Client: The target is a chemosensory protein from Obtectomera: MTENNKYLGNIGVLPETLATACGRCNPKQKTIVRKLLLGIRSKSEPRFLELLDKYNPDRSNRDALYAFLVTGA

The starting nanobody is: QVQLVESGGGLVQAGGSLRLSCAASGFIPNPVARRWYRQAPGKEREWVAAIDAITGTTYYADSVKGRFTISRDNAKNTVYLQMNSLKPEDTAVYYCNVLVVPAFGELDDYWGQGTQVTVSA

This is the structural model for those sequences.
């Protein structure tokens, strides 16, 4: 967790990552962001959806975010 | 612990169809997605299709949209790739994959050994 938080600090804040589906992430940042967000989702889908609603309330890029998390593309 | 076994590959003429299967044995901890990749000779492995393990939503690479369909049978712990309208450029070793999130540690995935698909002109 501490090492993962360090890498997330280098890619900016969580709202930008969610708004762009990690569109400005390098490959290492993509790996860290996927691990973090998929970990939250796997623990509790409802809590993950609350997180998304907090930081992406207009639900823009929601489909792109799920594609980013799931496909590895 | 998880083992993935692909089957259903073979030689087929262009325009033909094949159905690949990927059976998982063992317990899959915290599955996120079941995925198909392929690797053509001299090329890098590329993603082909995915199915979200939680929602069942499907995703496809642009090169296969409309021709390939991923599906699953949870009772058999198996995913399928129905490949229609096959082209010579679909020739590759096809790998199945499962993406997981372990309770502690790195995001991880498991790979099958691959099944050869050859599409002749």
């Amino acid at each position: 967790m501490t090492e993962n938080n360090k890498y997330l600090g280098n890619i900016g804040v969580l709202p930008e990552t969610l708004a762009t589906a990690c569109g400005r992430c390098n490959p290492k940042q993509k790996t860290i962001v996927r691990k973090l967000l998929l970990g939250i989702r796997s623990k509790s889908e409802p809590r993950f959806l609350e997180l998304l609603d907090k930081y992406n309330p207009d639900r823009s890029n929601r489909d792109a975010l799920y594609a980013f998390l799931v496909t590895g593309a | 612990q998880v083992q993935l076994v692909e089957s259903g590959g073979g030689l087929v003429q262009a325009g033909g169809s094949l159905r690949l299967s990927c059976a998982a044995s063992g317990f899959i901890p915290n599955p996120v997605a079941r995925r198909w990749y392929r690797q053509a000779p001299g090329k890098e492995r590329e993603w082909v299709a995915a199915i979200d393990a939680i929602t069942g939503t499907t995703y496809y690479a642009d090169s296969v949209k409309g021709r390939f369909t991923i599906s699953r049978d949870n009772a058999k712990n198996t995913v399928y790739l129905q490949m229609n309208s096959l082209k010579p450029e679909d020739t590759a070793v096809y790998y199945c994959n499962v993406l997981v999130v372990p309770a502690f540690g790195e995001l991880d995935d498991y790979w099958g050994q691959g099944t050869q698909v050859t599409v002749s002109a």

Where do they meet?

Consultant: On a mostly helical patch of the target: R34, K35, L38, G39, R41, S42 and E45 in one stretch, and Y66, A67 and L69 through A73 in another. Numbering is sequential along each chain, with no antibody scheme. All structures and outcomes here are computed, not measured. Each candidate is compared with the parent, the best design so far.

Client: Binder E106, in CDR3, forms a salt bridge with target K35. I can only fund improvements. Does E106Q qualify?

Consultant: It doesn't; predicted binding is flat. Q106 has no steady contact, and binder A50 and L107 lose some packing, so the bridge seems dispensable here.

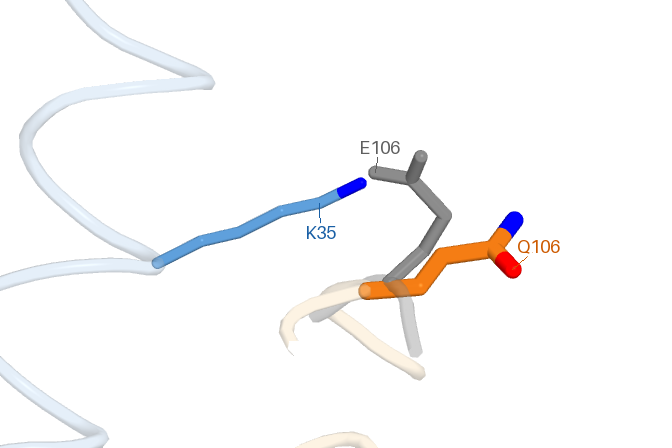
E106Q near target K35, with the old side chain gray, the new one orange and target residues blue. Throughout, dashed lines are the polar contacts of just the one model drawn; the text counts only contacts that most of the models share.

Client: In CDR1, P29 has no lasting contact; in CDR2, I54 rests against target R41. Would you keep P29E with I54A?

Consultant: Modelled binding hardly shifts, so the parent stays. E29 makes no stable contact either, and A54 only grazes R41. This pair apparently tolerates the lost packing.

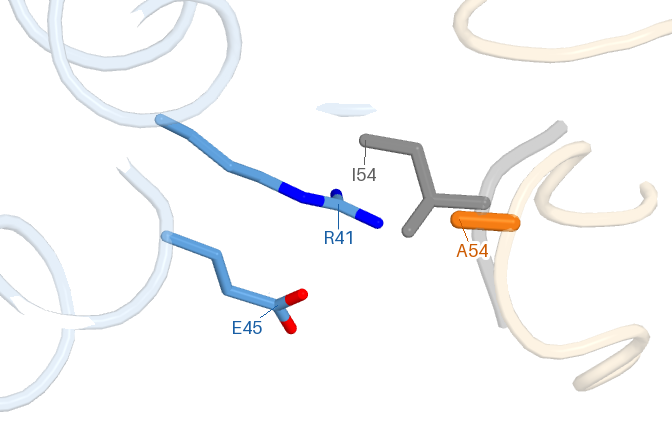
I54A beside target R41 and E45.

Client: CDR2's Y59 covers target Y66, A67, V70 and T71, while CDR3's G105 brushes target K35. What do Y59G and G105R do to affinity?

Consultant: They reduce predicted affinity sharply, leaving no reliable pose. Removing a broad aromatic contact could explain it, but so could placing a positive charge near K35.

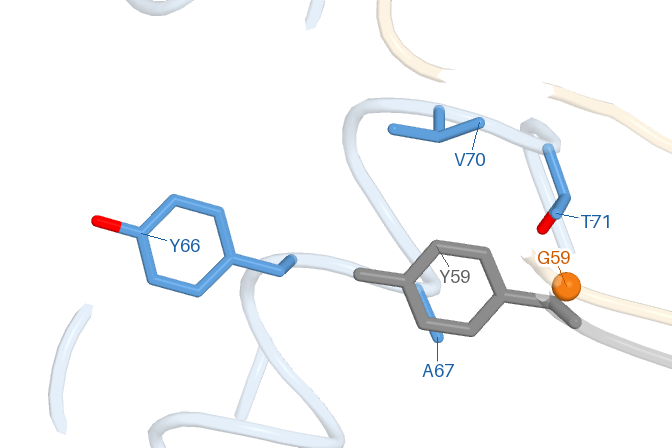
Y59G with target Y66, A67, V70 and T71.

Client: CDR2's A50 sits against target T71, and E106 pairs with target K35. Do A50L and E106M earn a place?

Consultant: They don't; computed binding goes down and the pose is uncertain. Since E106Q gives up the bridge harmlessly, I suspect leucine crowds T71, though neither replacement is isolated.

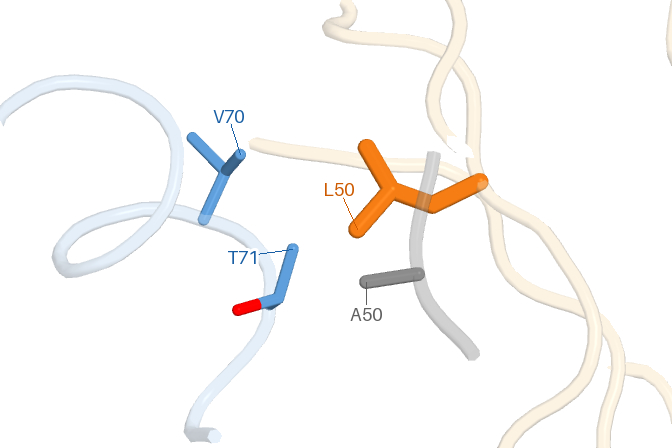
A50L beside target V70 and T71.

Client: CDR3's V101 lies against target L38. Keep V101I or drop it?

Consultant: Either way; expected binding is about the same, and the parent stands. I101 still meets L38, while binder D52 loses its contact with target V70. The extra carbon seems to add little.

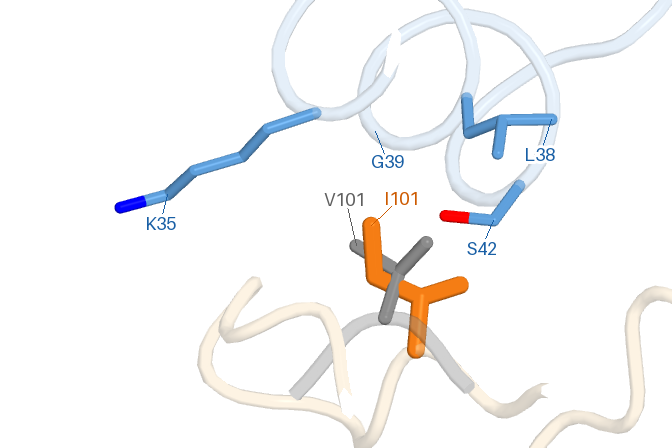
V101I among target K35, L38, G39 and S42.

Client: CDR3's L99 only skims target L38, L69 and V70. How does L99W affect affinity?

Consultant: It raises predicted affinity greatly, and this candidate becomes the parent. W99 presses against target R34, L38, V70 and G72. Its large ring probably fills space that leucine leaves open between the two stretches, outweighing a lost hydrogen bond from binder Y37 to the backbone of target T71.

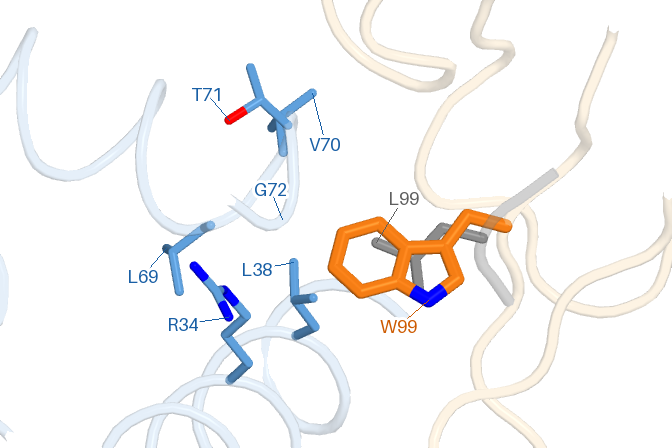
L99W amid target R34, L38, L69, V70, T71 and G72.

Client: Y59 spans target Y66, A67, V70 and T71, and CDR3's L107 lies along target R34, K35 and L38. Is Y59S with L107R worth funding?

Consultant: No; modelled binding falls steeply, with no dependable placement. Serine cannot cover what the ring does, and arginine approaches two positive residues. Either could be responsible.

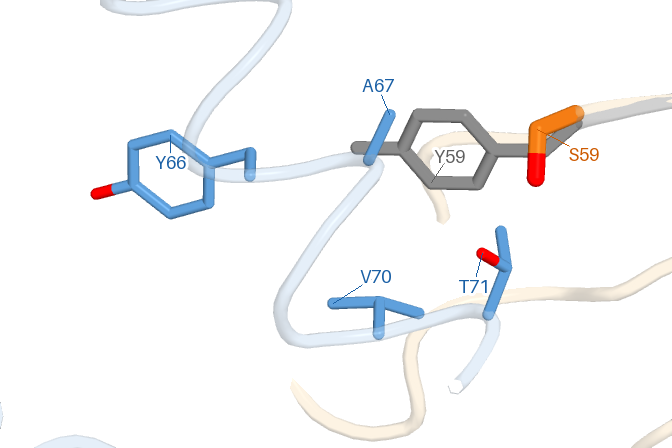
Y59S laid onto the parent's pose, with target Y66, A67, V70 and T71.

Client: I54 leans on target R41. Would you keep I54Q?

Consultant: Drop it; predicted binding suffers. Q54 still packs there and hydrogen bonds to target R41 and E45, while binder L107 loses touch with target K35. The new bonds may not repay the cost of taking polar groups out of water.

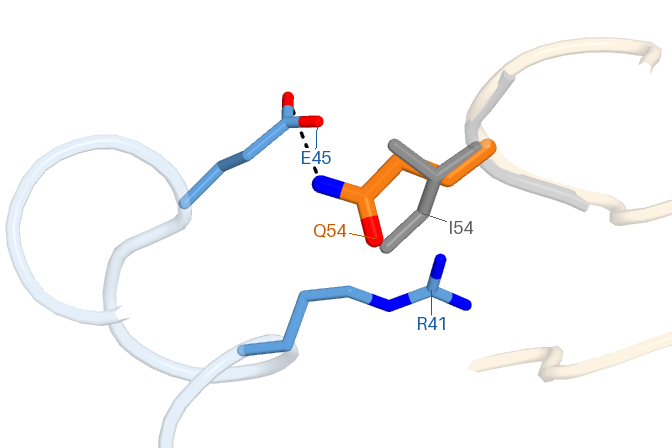
I54Q next to target R41 and E45.

Client: CDR2's D52 forms a salt bridge with target R41 and touches target V70. What does D52E do?

Consultant: It greatly reduces computed affinity, and no trustworthy pose emerges. The charge is unchanged, so side-chain length probably matters.

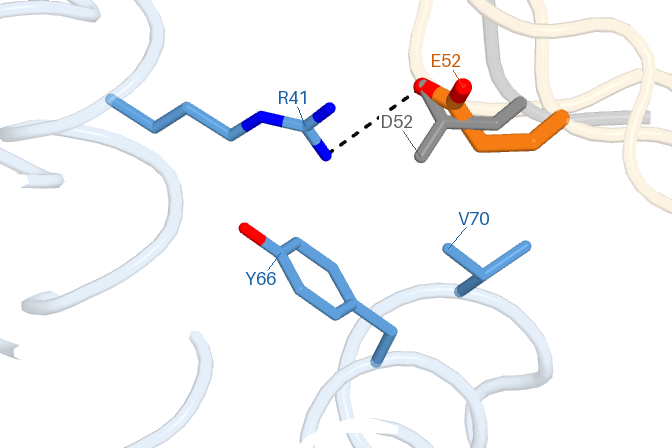
D52E with target R41, Y66 and V70.

Client: Does D52V, at that same contact with target R41 and V70, qualify?

Consultant: It doesn't; expected binding drops heavily, and the pose is unresolved. Valine is near aspartate's size but cannot pair with arginine, suggesting that charge matters too.

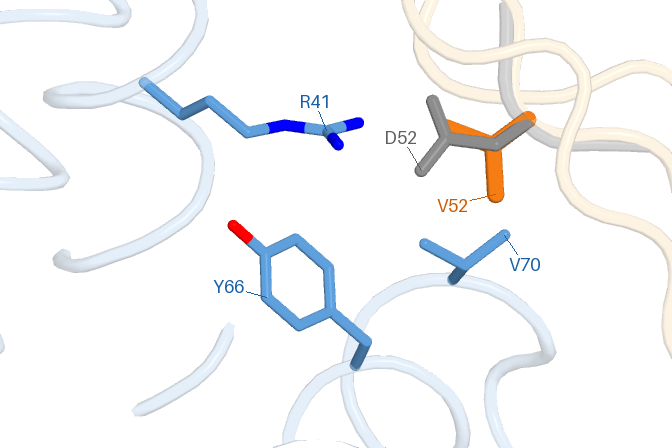
D52V laid onto the parent's pose, with target R41, Y66 and V70.

Client: In this parent, E106 has no persistent target contact. Keep or drop E106Y?

Consultant: Drop it; modelled binding weakens. Y106 just brushes target K35, and the contacts don't explain the decline.

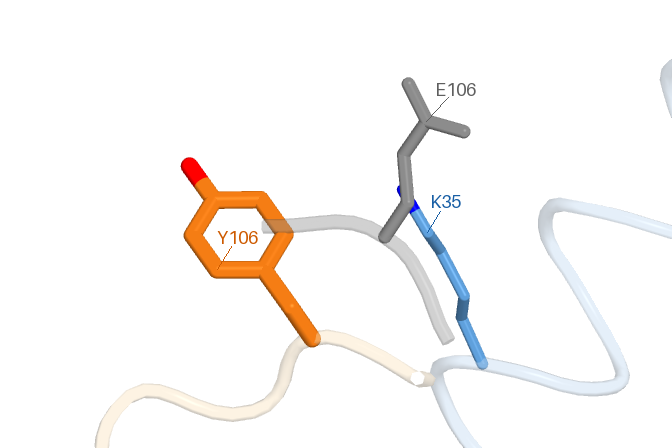
E106Y near target K35.

Client: L107 nestles against target R34, K35 and L38. What happens to affinity with L107T?

Consultant: The prediction goes down. T107 holds no steady contact, although binder W99 picks up target L69. Threonine is probably too short and polar to cover L38 and the carbon stems of those basic residues.

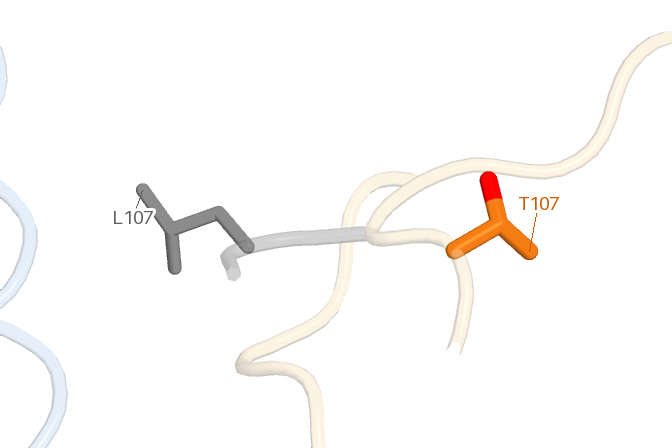
L107T, with the old binder laid onto the new pose and no target residue close enough to draw.

Client: I54 contacts target R41, and E106 has no fixed partner. Does I54A with E106D make the budget?

Consultant: No; predicted binding is far weaker. Neither new residue keeps a target contact. Lost packing on R41 may contribute, but I54A is tolerated alongside P29E in the starting design, so E106D or the changed parent may matter.

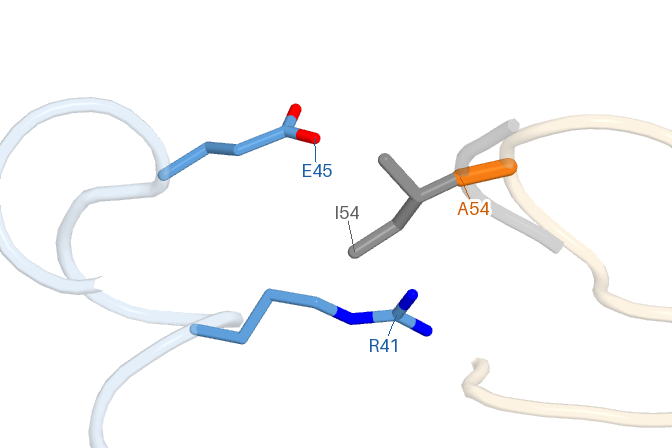
I54A with target R41 and E45.

Client: Consider I54, against target R41, and CDR3's P102, with no stable contact. Would you keep I54M with P102A?

Consultant: Keep it; computed binding improves, making this the parent. M54 reaches target R41 and E45, while A102 stays uninvolved. Binder W47 gains target A73 and E106 regains its bridge to target K35, though W99 loses target R34. Methionine's flexible, nonpolar reach may help, or removing proline may let CDR3 settle; the credit can't be divided.

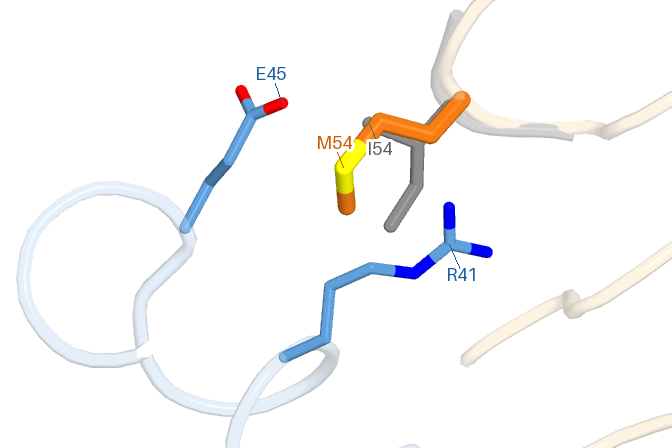
I54M alongside target R41 and E45.

Client: G105 grazes target K35, and L107 covers target R34, K35 and L38. What do G105W and L107Q do to affinity?

Consultant: They lower it in the prediction. W105 meets target K35 and L36, with a backbone hydrogen bond to K35; Q107 keeps K35 and L38 but not R34. Binder W99 regains target R34, and W47 loses target A73. Losing leucine's nonpolar surface is a plausible cause, as with L107T, but tryptophan could also strain the loop.

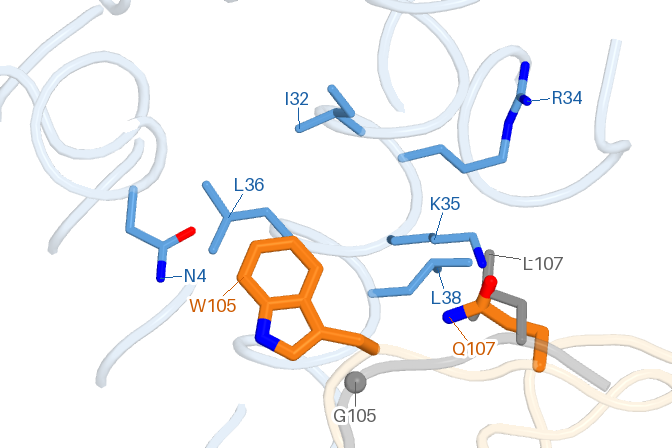
G105W and L107Q with target N4, I32, R34, K35, L36 and L38.

Client: D52 still pairs with target R41 and touches target V70. Does D52Y qualify?

Consultant: It doesn't; modelled binding plunges, without a credible pose. Tyrosine changes both charge and size, consistent with a need for a short acid here.

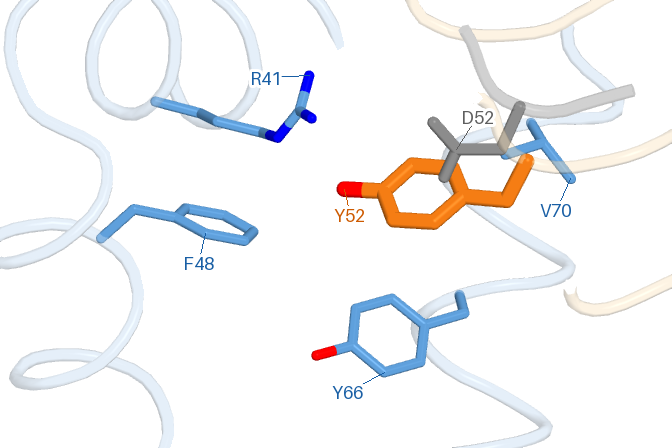
D52Y among target R41, F48, Y66 and V70.

Client: CDR1's A33 lightly touches target V70, and Y59 now covers target A67, V70 and T71. Keep A33P with Y59S, or drop it?

Consultant: Drop it; expected binding suffers badly, and the placement is unclear. Every candidate lacking Y59 fares this way, which implicates the ring, but each has a second replacement. Here proline could distort the backbone.

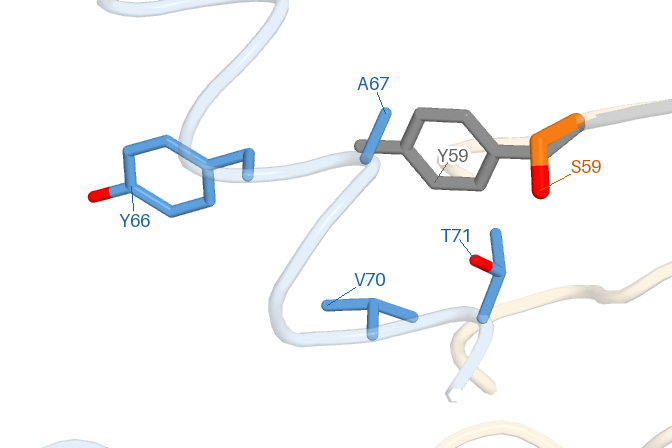
Y59S laid onto the parent's pose beside target Y66, A67, V70 and T71.

Client: Which design comes out best overall?

Consultant: The one carrying L99W, I54M and P102A. Its predicted binding is far better than the start's, and its modelled interface is confident. Its sequence is: QVQLVESGGGLVQAGGSLRLSCAASGFIPNPVARRWYRQAPGKEREWVAAIDAMTGTTYYADSVKGRFTISRDNAKNTVYLQMNSLKPEDTAVYYCNVWVVAAFGELDDYWGQGTQVTVSA

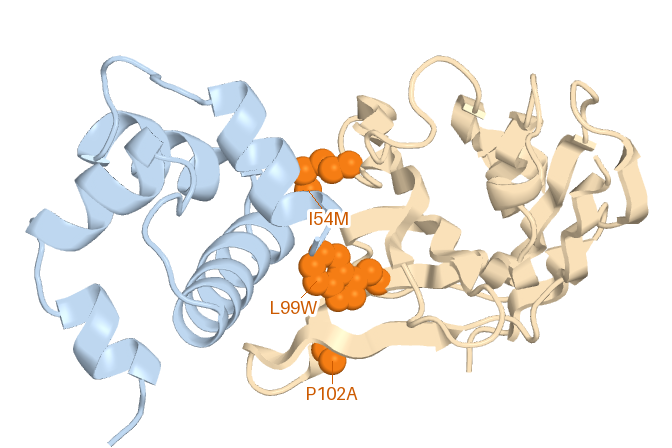
The final complex, with the target pale blue, the binder pale orange and side chains that differ from the start as orange spheres.

Client: So what does this target want from a binder?

Consultant: The predictions favor nonpolar coverage of target L38 and V70, plus one well-placed charge. The clearest gain is tryptophan at binder 99, spanning both. Binder V32, V101 and L107 also cover L38, with leucine preferred to a small polar residue at 107. Binder W47, a small A50 and aromatic Y59 surround target T71, whose backbone hydrogen bonds to binder R35. Target R41 calls for aspartate at binder 52, with methionine nearby at 54 looking favorable, at least alongside A102.

They argue against replacing D52, even with glutamate, against glutamine at 54 and tyrosine at 106, and, less certainly, against shrinking Y59 or enlarging A50. Extra hydrogen bonds alone don't ensure better predicted binding.